The target is the CPK1 protein from Symbiodinium.

Target sequence: MDITVTDGSNAKVYSVHLRDAPHDGTRAAKVIDIAPSDQATNHRTRTLKGLLTEVDLWQHGGHHAGIVKLFEVFVGANYFAAIMEECGPSLLQRVHEIGRMKAADVARILKQMLQPICHLHDLQIVHRDIKPENFLFEHAVDRSRVKLCDFGMAAKVPMGGLLRGRFGTLPYMSPEMVSRSGHSFATDVWSFGASAYFLLFQEFVLLSRNVSWRLA

Starting minibinder sequence: MSDDDDLYVFLPNGGKPVLASQVTDDNIEALRASISPRLRISPDGKSLIASYVDEDGRPRTKIFDLTELR

In silico complex, binder last:
Amino acid sequence: MDITVTDGSNAKVYSVHLRDAPHDGTRAAKVIDIAPSDQATNHRTRTLKGLLTEVDLWQHGGHHAGIVKLFEVFVGANYFAAIMEECGPSLLQRVHEIGRMKAADVARILKQMLQPICHLHDLQIVHRDIKPENFLFEHAVDRSRVKLCDFGMAAKVPMGGLLRGRFGTLPYMSPEMVSRSGHSFATDVWSFGASAYFLLFQEFVLLSRNVSWRLA
Amino acid sequence: MSDDDDLYVFLPNGGKPVLASQVTDDNIEALRASISPRLRISPDGKSLIASYVDEDGRPRTKIFDLTELR
């Protein structure tokens, strides 16, 4: 995460409710400043394009109980806002709060994590950032299901082909992602396995502080 | 594959909302050149104000009260 080439994605997440119906329930809003006045115009355009690609893939894949629901998208000259289902803490946050989970709970959660991944792959979408941080509990209370979020690195997989580039979060990256040798759906399967290892042992399958800094 | 629910992107220049899957470089360029702003954060930082045209062609304003989570 250090030394990120930012394309204007300085996101803030808010708990929101609609003023005209103040007690009808809360949602979450991911708000991004897409037009800081000191940035080049073509930089702004590319940032918005990336955000709209994320929304497109999120909408196409997001009609699934295991994926955080996207309700609305607003685009202004200076801001992008996605209105989505408000969820509880991430799976990573829960592990930090309670430590080691019982094996039966991990098994249940892993099944819930795998369902939306399979769903996306059936739609020719690879997520490319599978990790505990991107699974949110549906409710703040314990035992609710987890839901997949953050399609910022997702892509359509070409039929019979490979995607290029390096995407994701280093401790969970597949070998083919790290090496830039080309990737497809299997990268999500690797990241799922790395996530399972973390949930069981609170250790990373692969991590180097030096590699993290170089990949920025 | 289900396509029962569509996501509409509400853009700042008014006009009809577009499907997220139909936004192109040409759409974005034209919209970037349009009149702003239609999405604002209030001066006190406590409100997100969205002015747009809904799928029926009616002008709408939604005001969201904000509590920052990050």
């Amino acid at each position: 995460m250090d030394i990120t080439v930012t394309d204007g994605s300085n996101a803030k997440v808010y708990s929101v409710h609609l003023r005209d119906a103040p007690h009808d329930g809360t949602r979450a809003a991911k708000v991004i400043d897409i037009a800081p006045s000191d940035q080049a115009t073509n930089h702004r355009t590319r940032t918005l394009k990336g955000l709209l690609t994320e929304v497109d893939l999120w909408q196409h894949g997001g009609h699934h109980a295991g994926i955080v629901k996207l309700f609305e998208v607003f685009v202004g000259a200076n801001y992008f806002a996605a209105i989505m289902e408000e969820c509880g803490p991430s799976l990573l946050q829960r592990v930090h709060e309670i430590g080691r989970m019982k094996a039966a709970d991990v098994a249940r959660i892993l099944k819930q994590m795998l369902q939306p991944i399979c769903h996306l792959h059936d739609l020719q979408i690879v997520h490319r950032d599978i990790k505990p941080e991107n699974f949110l509990f549906e409710h703040a209370v314990d035992r609710s299901r987890v839901k997949l979020c953050d399609f910022g690195m997702a892509a359509k997989v070409p039929m019979g082909g490979l995607l290029r580039g390096r995407f994701g979060t280093l401790p969970y990256m597949s070998p083919e992602m790290v090496s830039r040798s080309g990737h497809s759906f299997a990268t999500d399967v690797w990241s799922f396995g790395a996530s399972a290892y973390f949930l069981l042992f609170q250790e990373f399958v692969l991590l180097s502080r030096n590699v993290s800094w170089r990949l920025a | 594959m289900s396509d029962d629910d569509d996501l509409y992107v509400f853009l700042p220049n008014g006009g009809k909302p577009v499907l997220a899957s139909q936004v192109t470089d040409d759409n974005i360029e034209a919209l970037r050149a349009s009149i702003s702003p239609r999405l604002r954060i209030s001066p006190d930082g406590k409100s997100l104000i969205a002015s747009y045209v809904d799928e029926d062609g009616r002008p709408r304003t939604k005001i969201f009260d904000l509590t920052e989570l990050r």

All structures here were modelled, and the effects on binding are predictions that no experiment has tested.

## Variant 1

The binder mutations F10H, in a loop, and I63V, in strand 3, were predicted to be tolerated. Neither the starting design nor this variant could be placed reliably on the target, so there were no contacts to compare. The starting design remained the template, the best design so far and the basis for the next variant.

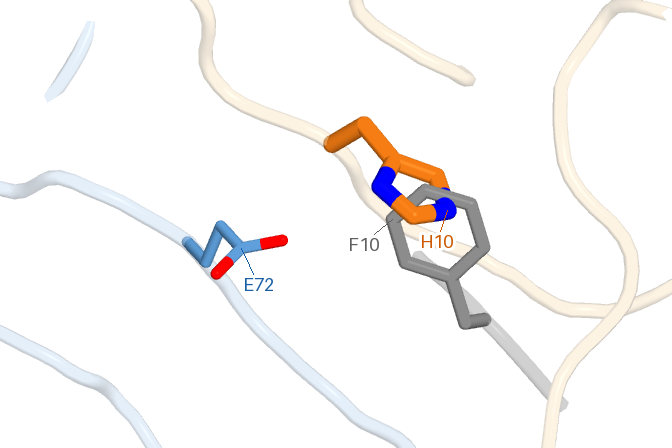
F10H near target E72, with the old binder laid onto the new pose; the old side chain is gray, the new one orange and target residues blue. Throughout, dashed lines are the polar contacts of just the one model drawn; the description keeps to bonds found in a majority of the models.

## Variant 2

With V9I in a loop and K62V and E68A in strand 3, predicted affinity fell. The mutations lengthened one hydrophobic side chain and removed two charges, but the binder's position stayed uncertain and no contact explained the loss. The template was kept.

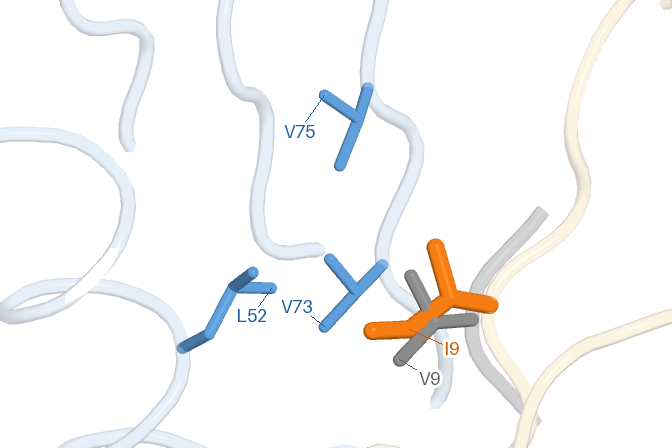
V9I with target L52, V73 and V75.

## Variant 3

The loop mutation P12R, combined with I63V and D65N in strand 3, left predicted affinity about level, although a binding arrangement did emerge. Binder V63 lay against target R19 and formed a backbone hydrogen bond with it. Binder N65 paired with the backbone of target H17, packed against that residue and also hydrogen-bonded to H17 and R19. Binder R12 found no lasting partner. These contacts suggested strand-like pairing with the target, but the mutations were not carried forward.

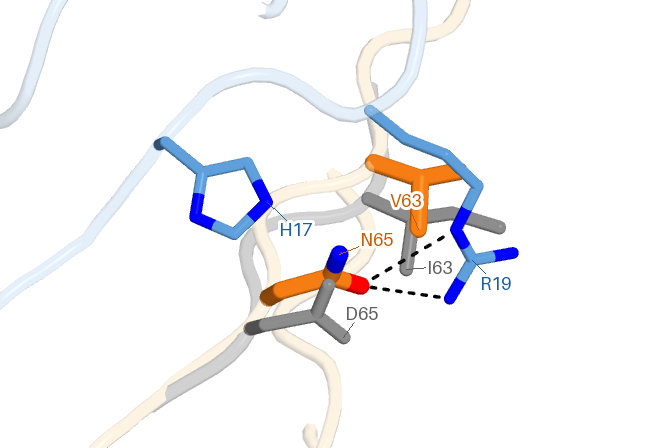
D65N and I63V with target H17 and R19.

## Variant 4

L48F and A50E in strand 2, together with F64Y in strand 3, were predicted to be damaging. They added aromatic bulk, a negative charge and a hydroxyl group to the binder's strands. Without a dependable model of the complex, the cause remained open, and all three were dropped.

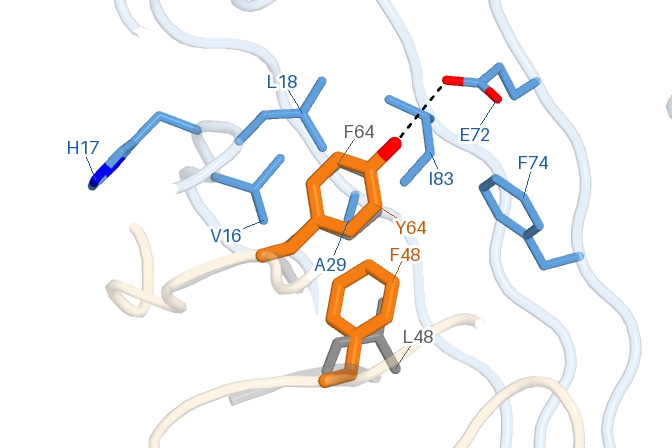
F64Y and L48F with target V16, H17, L18, A29, E72, F74 and I83.

## Variant 5

D25R in helix 1, with F64Y and D65Y in strand 3, was expected neither to help nor to hurt. Reversing one charge and replacing another with an aromatic ring still left the binder without a settled position. The template did not change.

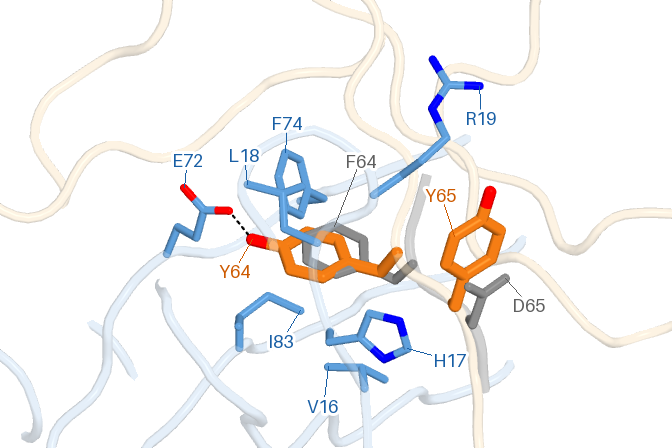
F64Y and D65Y with target V16, H17, L18, R19, E72, F74 and I83.

## Variant 6

A binder carrying R32H in helix 1, L39Y in strand 1 and R70F at the C-terminus was predicted to bind more weakly. All three mutations introduced rings, two at the expense of arginines. No trustworthy contacts were available to tell their effects apart, and the variant was set aside.

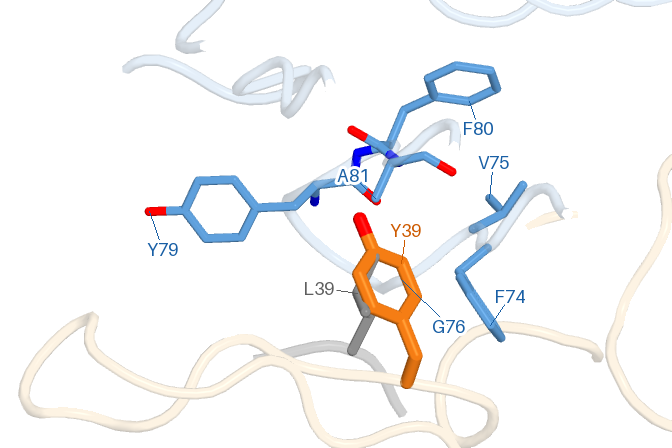
L39Y with target F74, V75, G76, Y79, F80 and A81.

## Variant 7

Two loop mutations, P12F and S36F, made little difference to predicted binding. Phenylalanine offers a broad hydrophobic surface, but that is useful only when it meets a matching one, and no defined interface appeared. Neither mutation was retained.

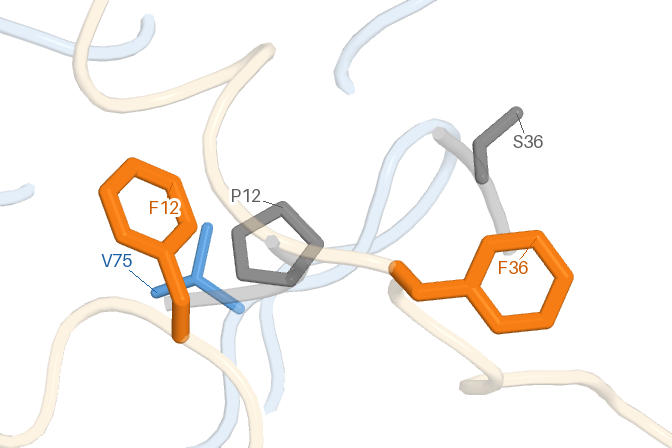
P12F and S36F with target V75, the old binder laid onto the new pose.

## Variant 8

Pairing the loop mutation V9I with L39D in strand 1 was expected to hurt. Aspartate is costly to bury where leucine would fit, but the binding arrangement was too uncertain to confirm that explanation. V9I had also appeared in variant 2, again in company, so its own effect was unknown. The template stayed.

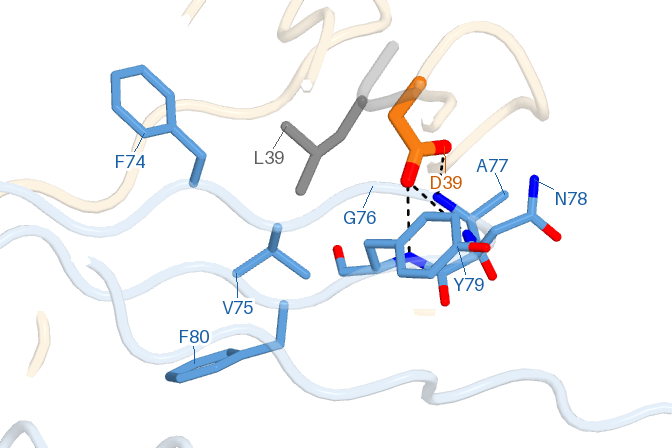
L39D with target F74, V75, G76, A77, N78, Y79 and F80.

## Variant 9

Predicted affinity dropped with F64G in strand 3 and L69F in the terminal loop. Glycine removes a side chain entirely and tends to destabilize strands, which may have contributed, although there were no reliable contacts to support this. Both mutations were discarded.

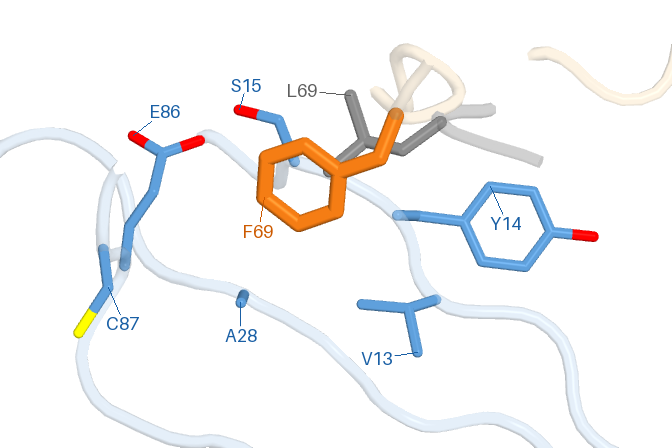
L69F with target V13, Y14, S15, A28, E86 and C87.

## Variant 10

D6G, in the N-terminal loop, and S47Q, in strand 2, were predicted to be tolerated. Removing an acidic group and lengthening a polar side chain left the binder's placement unresolved, and the starting design continued as the template.

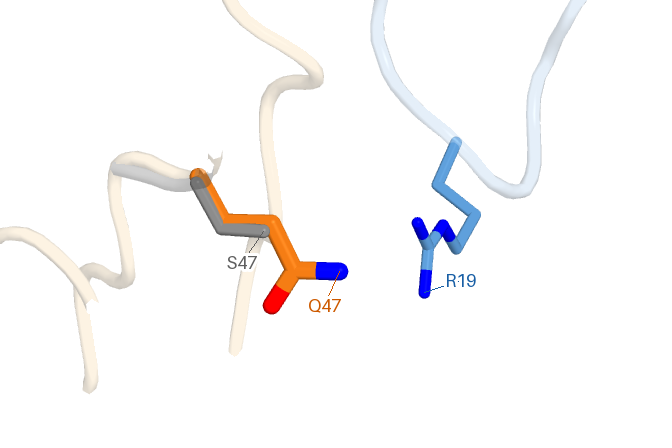
S47Q with target R19.

## Variant 11

P12A in a loop, R32A in helix 1 and A50V in strand 2 were together predicted to be advantageous. Unlike its template, this variant took up a well-defined position. Binder A12 formed a backbone hydrogen bond with target V75. Binder A32 rested on target T45 and hydrogen-bonded through its backbone to target R44, while binder V50 packed against target F74.

Proline lacks a backbone NH and restricts the chain, so alanine may have let the loop pair with the target's strand. Valine suits a strand and offers more hydrophobic surface to an aromatic ring than alanine does. No mutation was tested alone, so the credit was shared, and this variant became the template.

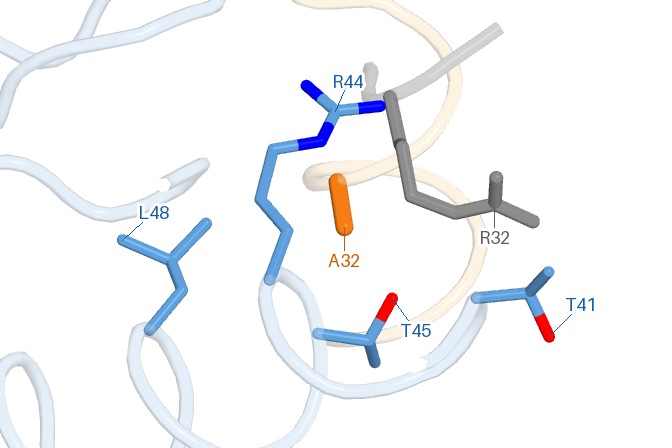
R32A with target T41, R44, T45 and L48.

## Variant 12

Predicted affinity rose with the loop mutations F10Y and I35K and with A32R, which restored the original arginine in helix 1. Binder Y10 did what phenylalanine had done, pairing with the backbone of target V73 and V75 and packing on target F74. Binder R32 traded alanine's contacts for packing against target T41 and R44, despite the like charge of R44.

Binder K35 gave up isoleucine's contacts with target V75, G76 and A77, and binder S36 and P37 left target A77. Meanwhile, binder L31 settled onto target V75 and G76. That shift may have compensated, but the contacts did not clearly explain the gain. All three mutations entered the template.

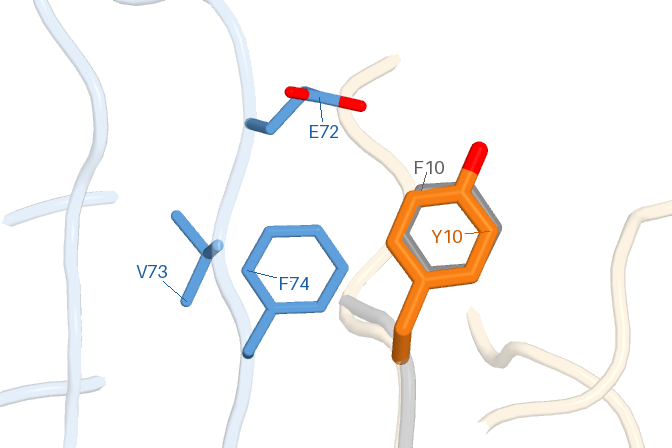
F10Y with target E72, V73 and F74.

## Variant 13

L11I in a loop, R40K in strand 1 and I63E in strand 3 were predicted to be severely damaging. Binder positions 11 and 40 only grazed target V75 and Y79, respectively, both before and after. Binder E63 kept the backbone bond and packing with target R19 and even added a salt bridge to it.

Elsewhere, however, binder L7 lost target V55 and V73, and binder I28 lost target L48. The lost hydrophobic packing may have outweighed the new charge pair, though which mutation caused it was unclear. The template was unchanged.

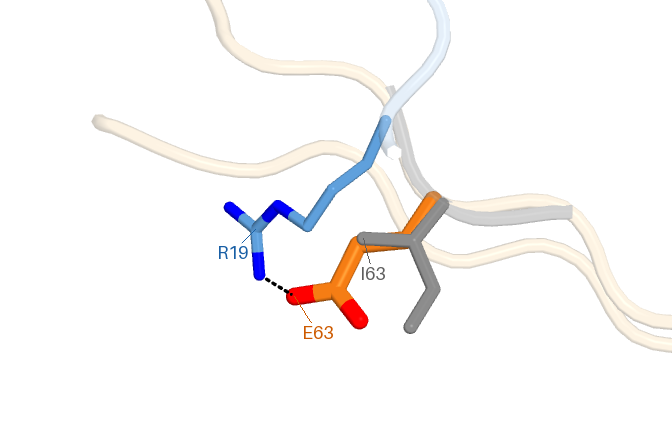
I63E with target R19.

## Variant 14

With D25E and R32L in helix 1 and L39V in strand 1, the binder was predicted to bind more weakly. Binder E25 preserved the salt bridge to target K49 and added packing against it. The shorter binder V39 still reached target F74, V75, G76 and Y79.

Binder L32 contacted target L48 and V75 in place of arginine's partners, T41 and R44, while binder L31 lost target V75 and G76. One possible reading is that the new leucine displaced its neighbor from a useful site. The mutations were not adopted.

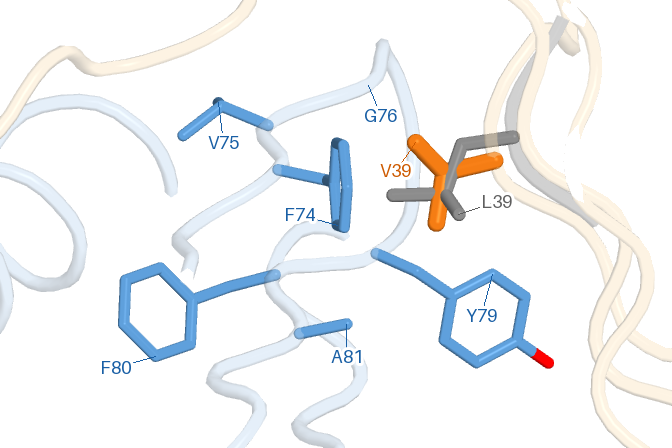
L39V with target F74, V75, G76, Y79, F80 and A81.

## Variant 15

L7I in the N-terminal loop and I41M in strand 1 left predicted binding essentially unchanged. Binder I7 kept target Q59 and L70 but exchanged V55 and V73 for F71. Binder M41 packed on target Y79 as isoleucine had. Binder A20 also gained contact with target V55, and binder I28 with target L52. Hydrophobic packing seemed to have been redistributed without net benefit, and the template was retained.

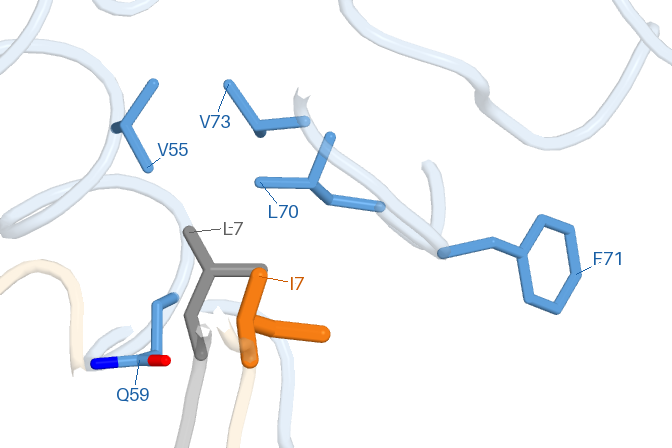
L7I with target V55, Q59, L70, F71 and V73.

## Variant 16

The adjacent loop mutations V9A and Y10F sent predicted affinity sharply down, and the binder no longer had a reliable position. In the template, binder V9 had packed among target L52, V73 and V75, while binder Y10 paired with the target backbone and lay on F74.

Phenylalanine had made those same position 10 contacts in variant 11, which made V9A the likelier cause. Alanine was probably too small to fill the hydrophobic space between the target's helix and strand. The variant was dropped.

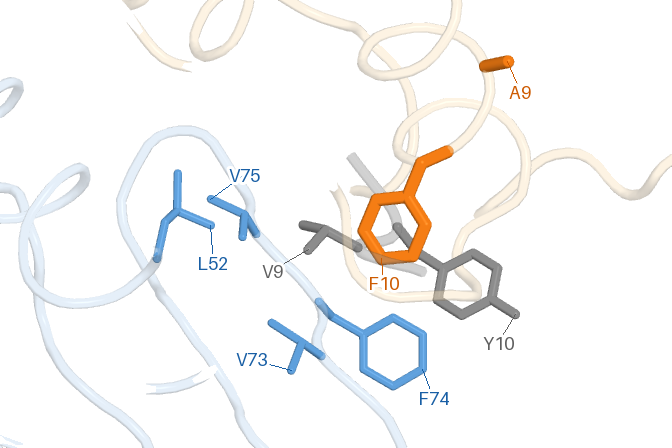
Y10F and V9A with target L52, V73, F74 and V75, the variant laid onto the earlier design's pose.

## Variant 17

L31I in helix 1, with L48Q and V50T in strand 2, was expected to hurt greatly. Again the defined binding arrangement disappeared. In the template, binder L31 had covered target V75 and G76, binder V50 had met target F74, and binder L48 had lightly brushed target V31 and A81.

Glutamine and threonine brought polar groups to hydrophobic sites, and isoleucine is less suited to a helix than leucine. Any of these could have disturbed the interface or the binder's own fold. None was kept.

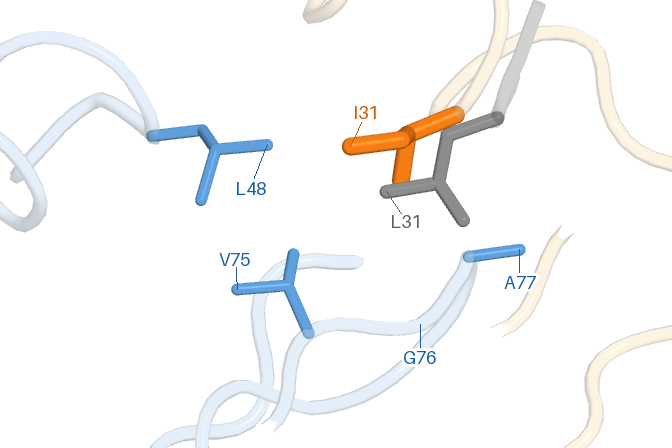
L31I with target L48, V75, G76 and A77.

## Variant 18

A binder with the loop mutations D5S and A20P was predicted to bind more tightly. Binder D5 had made only glancing contact with target Q59 and H63, and serine kept just that with H63. Binder P20 maintained alanine's packing on target D56 and extended it to V55, which binder L7 no longer touched.

The proline ring may have stiffened the loop while adding nonpolar surface against the target's helix, although its effect could not be separated from that of D5S. Both mutations were carried forward.

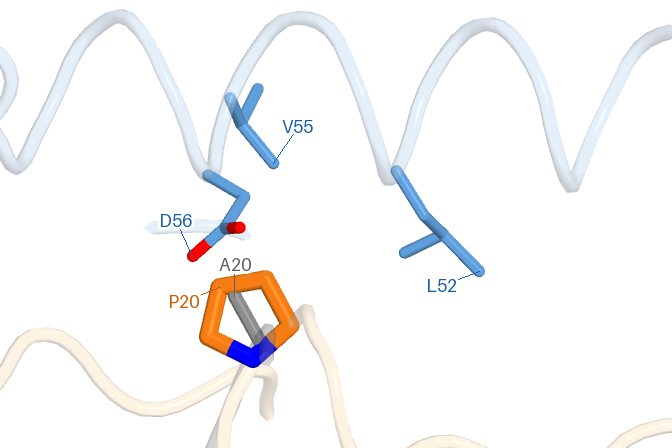
A20P with target L52, V55 and D56.

## What the predictions favor

Variant 18 was the best design overall, with a confidently modelled interface and far better predicted binding than the start. Its net mutations were D5S, F10Y, P12A, A20P, I35K and A50V.

Final sequence: MSDDSDLYVYLANGGKPVLPSQVTDDNIEALRASKSPRLRISPDGKSLIVSYVDEDGRPRTKIFDLTELR

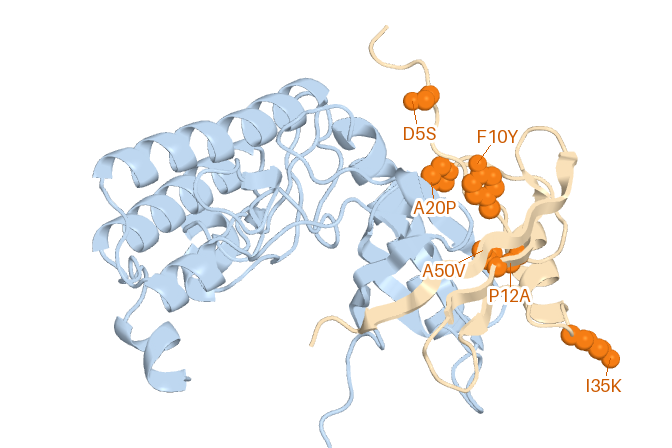
The final complex, with the target pale blue, the binder pale orange and side chains that differ from the start as orange spheres.

The predictions favored backbone pairing along two target strands. Binder Y10 and A12 paired with target V73 and V75, while binder I63, D65, T67 and L69 paired with target R19, H17, S15 and V13, respectively. The favored designs had an aromatic residue at binder position 10 and alanine in place of proline at 12.

Around these strands, the models favored hydrophobic side chains. Target F74 was covered by binder Y10, L39, V50, Y52 and F64. Binder V9 sat among target L52, V73 and V75, binder L31 lay on target V75 and G76, and binder L7, P20, V23 and I28 lined the target helix from L48 to Q59. Complementary charges completed the interface: binder D25 with target K49, binder K62 with target E72, and binder D65 with target R19.

Because mutations always came in groups, the cautions are inferences. The predictions argued against shrinking binder V9, making binder L48 and V50 polar, replacing binder L39 or dislodging binder L31. They also favored preserving hydrophobic packing over adding a salt bridge at its expense.